# Nanobody designs against an AlpA family phage regulatory protein

Target, an AlpA family phage regulatory protein from Idiomarinaceae: MSQQSKKRTQASLSAPFDKYIDEKLRAEITGISRTTWWRLERQGKTPPVYRIGQMKRWLLSEILEYFTD

Starting nanobody, numbered sequentially along the chain: QVQLQESGGGLVAAGGSLRLSCAASGNTRNIFIMGWYRQAPGKERELVASIATDGDPDYADSVKGRFTISRDNAKNTVYLAMASLKPEDTAVYYCAALEIRLRSGGRRLLRARDYWGQGTQVTVSS

Computed backbone of the complex, before any changes:
């Protein structure tokens, strides 16, 4: 919910697309395994996760902000 | 390098249909989203539709129910089926692709890069 306002604040970024992605796509994009990701989450080194029931989602723009220069 | 080749634009009467294609060539292994923007004269470029490699589409509100984006993974091609066209759909339509790669050198940092086609004109006459 709160991440939509961050997306608006980041509207000047040059990325052409934004969307919610699932855990499989998150892992494919980042090259970071589920186990390593869980460790980084505990350390506060990942963007927030969004939950719809049992389903985890990430916002692609937030992934890119955390892991690009 | 990735190149994007659009086709399928043209002139169509209001209420008609048109299908745009965008073929990606080159090193496409790290293209995770493809889609379409459009730009009408005197207006800013706006997102129309996008589709991720998992097949999940997104649409601008102005085209929902009228446009359908799809992709053919074997051909690295995305399509925009446009129905119930209106004069306000008149614009240059640009294909875009988002590449995301890990940087070399042992760090887990990402590099994002966008690619753009040359554009194809869609004109809807009243």
């Amino acid at each position: 919910m709160s991440q939509q306002s961050k997306k608006r604040t980041q509207a000047s970024l040059s990325a052409p697309f934004d969307k919610y992605i699932d855990e499989k796509l998150r892992a494919e994009i980042t090259g970071i395994s589920r186990t390593t990701w869980w460790r980084l989450e505990r350390q506060g080194k990942t963007p927030p996760v969004y939950r719809i029931g049992q389903m985890k989602r990430w916002l692609l723009s937030e992934i890119l902000e955390y892991f690009t220069d | 390098q990735v190149q994007l080749q659009e086709s399928g634009g043209g002139l169509v009467a209001a209420g008609g249909s048109l299908r745009l294609s965008c073929a990606a060539s080159g090193n496409t292994r790290n293209i995770f989203i493809m889609g379409w923007y459009r730009q009408a004269p005197g207006k800013e470029r706006e997102l129309v539709a996008s589709i991720a490699t998992d097949g999940d589409p997104d649409y601008a509100d102005s085209v929902k129910g009228r446009f359908t984006i799809s992709r053919d993974n074997a051909k690295n091609t995305v399509y925009l089926a446009m129905a119930s066209l209106k004069p306000e759909d008149t614009a240059v339509y640009y294909c875009a692709a988002l590449e995301i790669r890990l940087r070399s050198g042992g760090r887990r940092l990402l590099r994002a890069r966008d690619y753009w086609g040359q554009g194809t004109q869609v004109t809807v006459s009243s």

All structures and outcomes here are computed predictions, and none has been confirmed by experiment.

## Design 1: G35→N

Next to the starting design, G35→N is predicted to bind worse. The binder's glycine, in CDR1, only grazes target F17. With asparagine there, no reliable pose emerges. A polar amide may be unwelcome beside that aromatic ring, and the swap is dropped.

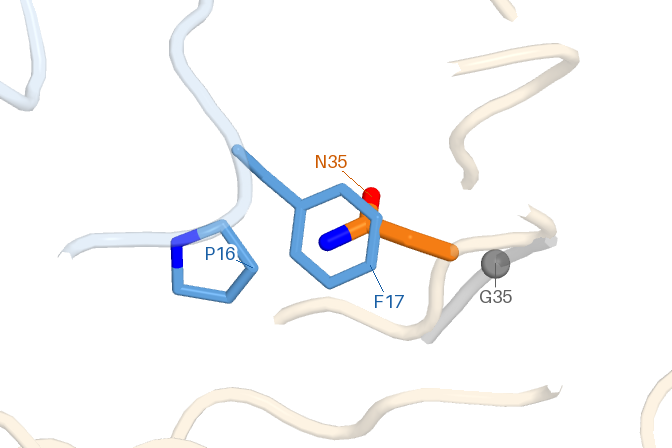
G35→N laid onto the earlier pose near target P16 and F17, with the old side chain gray, the new one orange and target residues blue. In every panel, a dashed line is a polar contact in that particular model; the text goes by what most predictions agree on, which may be fewer bonds.

## Design 2: F32→H

Under F32→H, the predicted interaction is essentially unaffected. Histidine rests against helical target I29 just as the CDR1 phenylalanine does, so a more polar ring seems able to serve. Elsewhere, binder A52 loses target K19 and binder L98 loses target P16. The working design keeps F32.

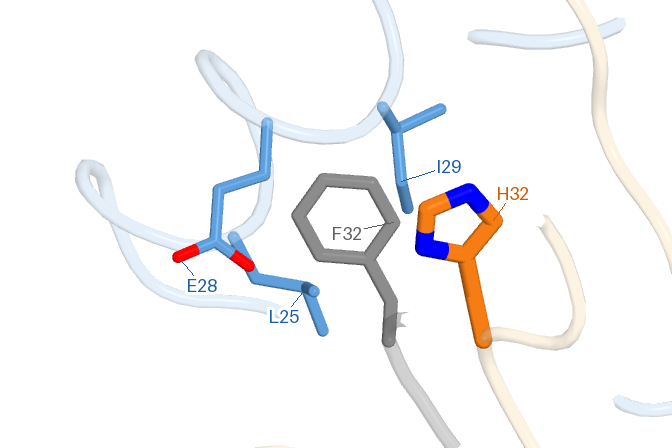
F32→H beside target L25, E28 and I29.

## Design 3: D114→R

D114→R is a predicted regression from the working design. The CDR3 aspartate lies against target P16, in a loop, while the arginine variant yields no dependable pose. A long, positive side chain may fit poorly here, but there are no new contacts to confirm it. D114 stays.

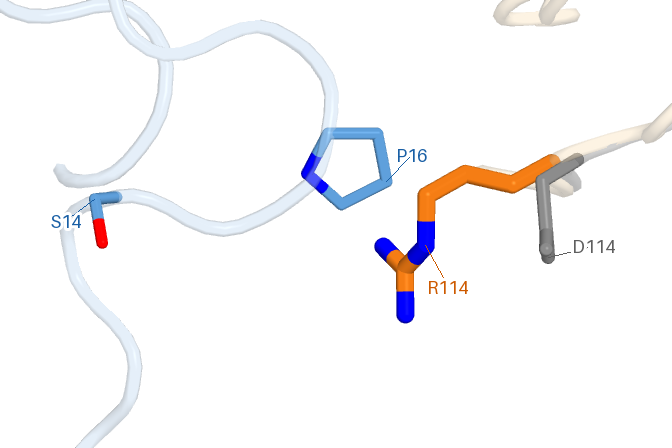
D114→R near target S14 and P16.

## Design 4: I33→T

With I33→T, predicted binding stays about where it was. The CDR1 isoleucine touches target F17, K19 and L60, whereas the smaller threonine retains only F17. Binder F32 picks up target L60 and binder L109 meets target F67, perhaps compensating. The swap is not kept.

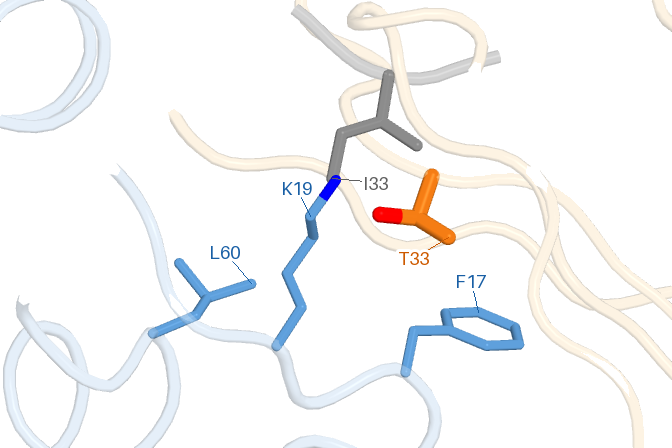
I33→T with target F17, K19 and L60.

## Design 5: L102→R + L109→I

If the binder takes on L102→R + L109→I, its predicted engagement is greatly enhanced. Both original CDR3 leucines make only glancing contact, L102 with target T30 and G31, and L109 with target F67 and D69.

R102 now settles against T30 and G31 and hydrogen-bonds to the backbone of target E28, while I109 rests on D69. Arginine's reach and hydrogen-bond donors plausibly suit the exposed carbonyls at the end of a helix, though neither swap can be credited alone. Both enter the working design.

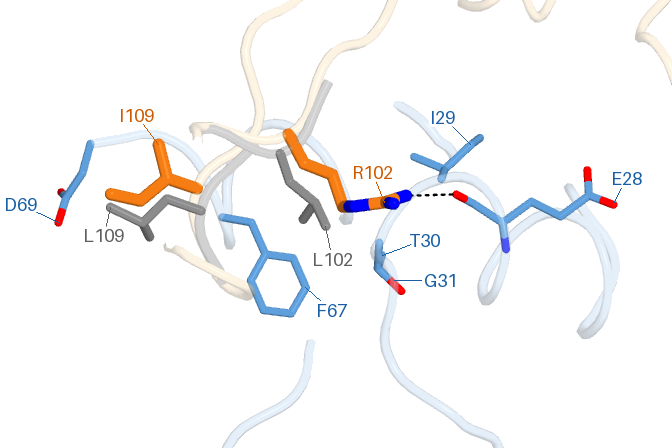
L102→R + L109→I with target E28, I29, T30, G31, F67 and D69.

## Design 6: D54→N

Compared with the working design, D54→N is predicted to bind better. The CDR2 aspartate sits close to another negative charge, target D22. Asparagine keeps the shape, sheds the charge and hydrogen-bonds to D22, probably turning repulsion into attraction.

Binder D56, R107 and R108 also gain hydrogen bonds involving backbone atoms, with target K19, T68 and T30 respectively. N54 is carried forward.

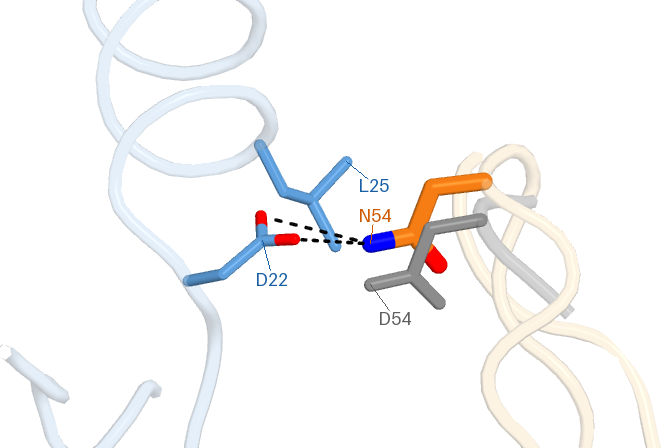
D54→N near target D22 and L25.

## Design 7: A52→I

Under A52→I, the modelled interaction is strongly disfavoured. The CDR2 alanine just brushes target K19 and L25. Isoleucine presses against K19, but the hydrogen bonds from binder N54 to target D22 and from binder D56 to K19 disappear. The branched side chain seems to crowd out its neighbours' polar contacts, so A52 stays.

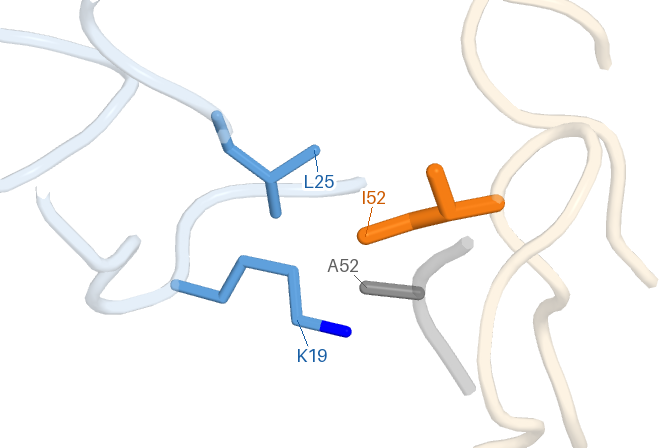
A52→I beside target K19 and L25.

## Design 8: R108→L

R108→L is a predicted improvement on the working design. The CDR3 arginine hydrogen-bonds to the backbone of target T30 and leans on target F67. Leucine gives up that bond but nestles among target T30, I32 and F67, a largely nonpolar patch that likely prefers a hydrocarbon side chain.

Binder R102 also trades side-on contact with target I29 for a hydrogen bond to its backbone. L108 joins the working design.

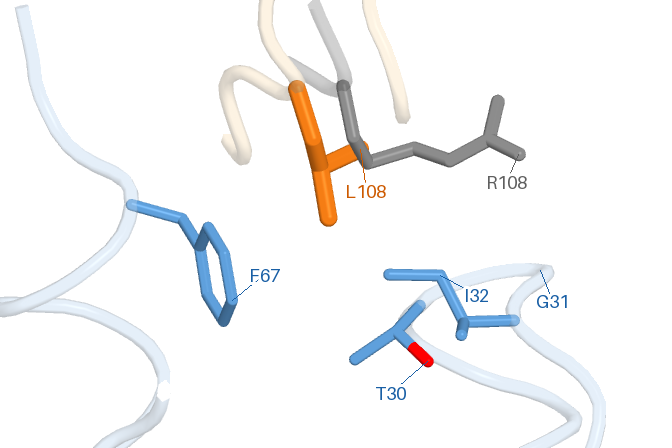
R108→L with target T30, G31, I32 and F67.

## Design 9: L110→K

With L110→K, predicted binding gets much worse. The CDR3 leucine lies against target T30, L64 and F67, and its backbone hydrogen-bonds to that of F67. Lysine loses all of this and merely skims target T68, while binder R102 and R107 lose bonds to the backbone of target I29 and T68. A charge seems unable to replace this hydrophobic anchor, and L110 stays.

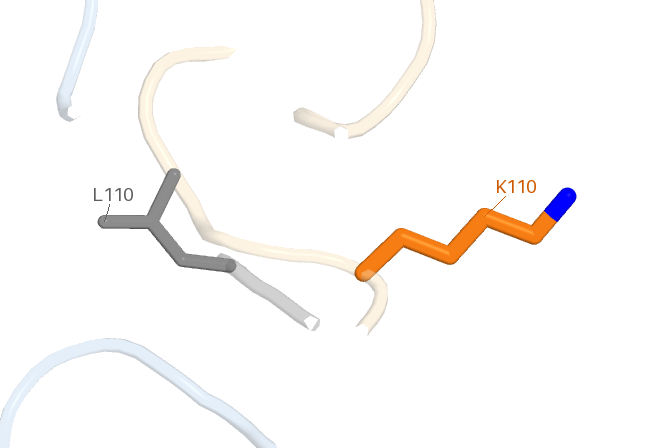
L110→K with the old binder laid onto the new pose, and no target residue close enough to draw.

## Design 10: F32→M + R102→Q

If the binder takes on F32→M + R102→Q, its engagement is expected to be preserved. Methionine covers target E28 and I29 as phenylalanine does. Glutamine keeps arginine's hydrogen bonds to the backbone of both residues, while its other contacts move from target T30 and G31 to I29 and T30. This suggests that donating hydrogen bonds matters more than charge at binder position 102. Neither swap is kept.

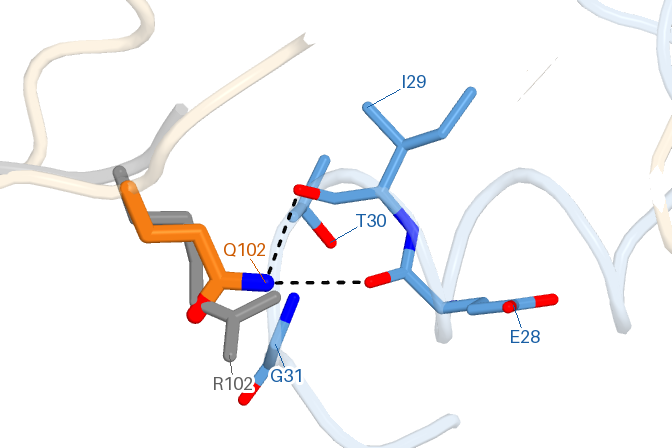
R102→Q with target E28, I29, T30 and G31.

## Design 11: L108→K

Next to the working design, L108→K is predicted to bind worse. Lysine still reaches target F67 but loses leucine's contacts with target T30 and I32, and binder R102 and R107 let go of the backbone of target I29 and T68. With both arginine and lysine trailing leucine, this patch appears to prefer a nonpolar partner. L108 stays.

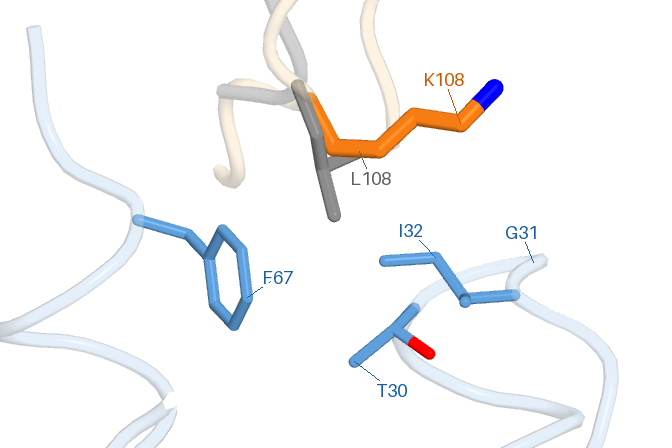
L108→K near target T30, G31, I32 and F67.

## Design 12: D114→I

Under D114→I, the computed interaction is about the same. Isoleucine retains aspartate's contact with target P16 and adds target L13, while binder I100 loses target L60 and binder D56 loses its backbone bond with target K19. The negative charge looks dispensable, so arginine's earlier cost more likely reflects its length or positive charge. D114 is retained.

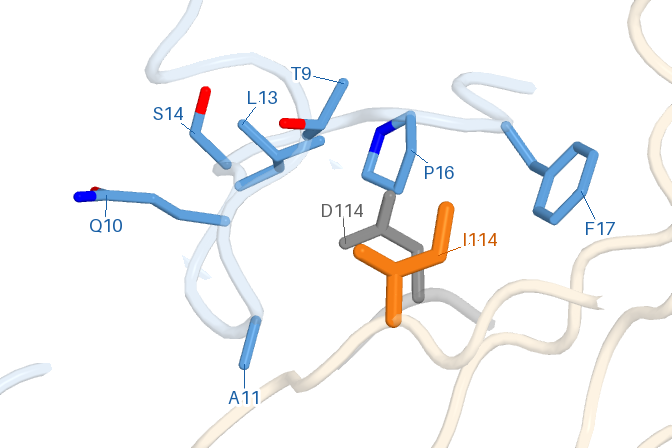
D114→I near target L13, S14, P16 and F17.

## Design 13: R113→K

R113→K brings no real predicted change from the working design. Neither side chain at this CDR3 position makes lasting contact with the target, and the charge is conserved, so there is probably little to gain or lose. R113 stays.

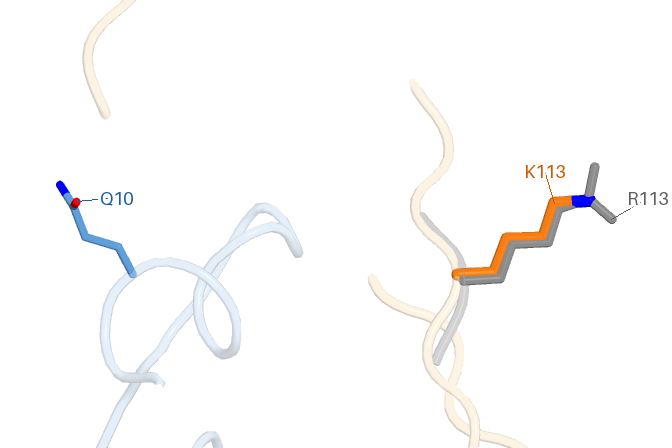
R113→K with target Q10.

## Design 14: G35→A + L110→D

With G35→A + L110→D, predicted binding gets far worse. Alanine, like glycine, only grazes target F17. Aspartate abandons leucine's hold on target T30, L64 and F67 and scarcely reaches target T68. The pose shifts, with binder I109 taking over the contacts to L64 and F67, including the backbone bond.

The resemblance to L110→K points toward position 110, although the pairing leaves alanine's share unknown. Both swaps are dropped.

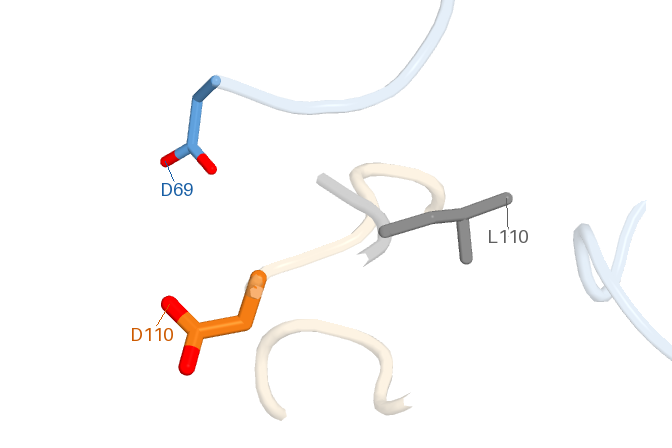
L110→D near target D69, with the old binder laid onto the new pose.

## Design 15: F32→K + G35→M

If the binder takes on F32→K + G35→M, its predicted engagement is roughly preserved. Lysine keeps phenylalanine's contact with target I29 and forms a salt bridge to target E28. Methionine lies against target F17, which glycine hardly reaches, but binder A96 loses F17, and binder I33 and D58 lose close contact with target K19.

Gains and losses may cancel. Position 35 can accommodate bulk in this pairing, so size alone seems unlikely to explain the asparagine result. Neither swap is kept.

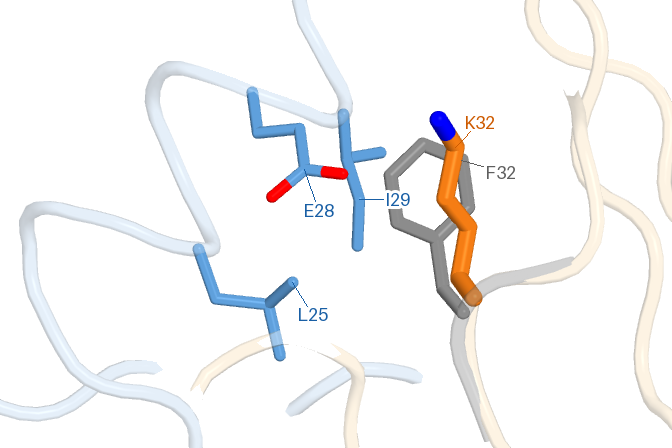
F32→K beside target L25, E28 and I29.

## Design 16: F32→I

The F32→I variant is predicted to bind about as well as the working design. Isoleucine holds target I29 and exchanges phenylalanine's contact with target E28 for target L25. Every side chain tried here reaches I29, which may explain the position's tolerance. F32 stays.

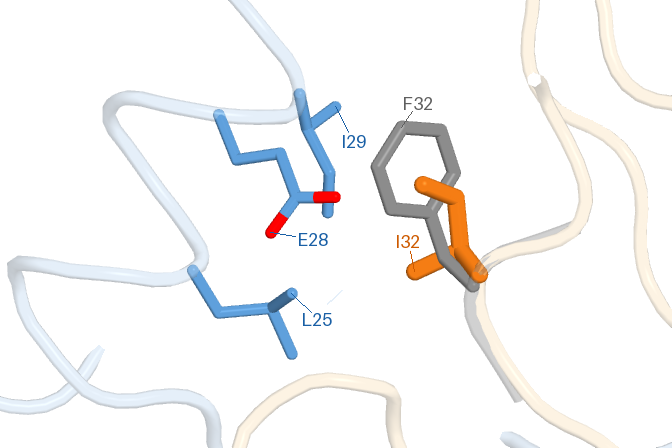
F32→I with target L25, E28 and I29.

## Design 17: D56→L + R107→W

Under D56→L + R107→W, the predicted interaction is disfavoured. Leucine in CDR2 keeps the backbone hydrogen bond with target K19 but cannot form aspartate's salt bridge. Tryptophan in CDR3 loses arginine's bond to the backbone of target T68 and finds no stable partner. Either polar loss could be responsible, and both swaps are dropped.

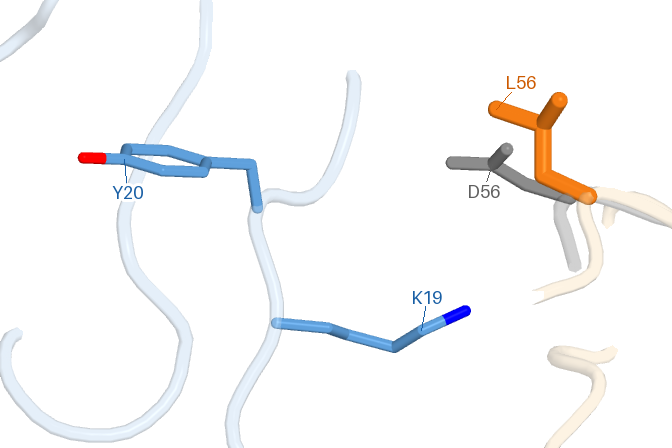
D56→L near target K19 and Y20.

## The final design and what the target wants

The best design is Design 8, which carries L102→R + L109→I + D54→N + R108→L. It is predicted to bind far better than the starting nanobody, with a confidently modelled interface.

Final sequence: QVQLQESGGGLVAAGGSLRLSCAASGNTRNIFIMGWYRQAPGKERELVASIATNGDPDYADSVKGRFTISRDNAKNTVYLAMASLKPEDTAVYYCAALEIRRRSGGRLILRARDYWGQGTQVTVSS

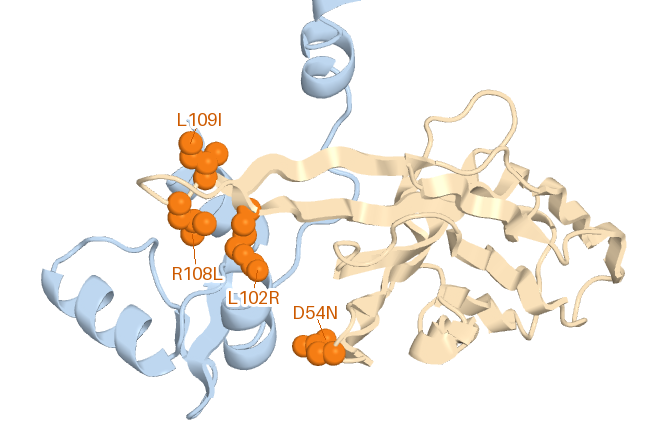
The whole final complex, with the target pale blue, the binder pale orange and the side chains that differ from the start as orange spheres.

The predictions favour a hydrophobic CDR3 against the target's nonpolar patch. Binder L110 covers target T30, L64 and F67 and pairs with the F67 backbone, while binder L108 extends the cover to target I32. Binder I100 rests on target I29, L60 and L64. Nearby, target P16 and F17 are enclosed by binder residues including Y37, L47, L98 and W116, which go untested.

Around these patches, the predictions favour matched polar groups. Binder position 54 does better with a neutral amide facing target D22, and position 102 appears suited to a long hydrogen-bond donor reaching the backbone of target E28 and I29. Binder D56 and D58 form salt bridges with target K19, and binder R107 bonds to the backbone of target T68, though their separate contributions are unresolved.

Binder position 32 tolerates varied side chains, and T33, K113 and I114 each change little. The predictions argue against asparagine at 35, arginine at 114, positive charge at 108, and replacing D56 and R107 together with hydrophobic residues. The largest predicted losses come with branched bulk at 52 or a charge of either sign at 110.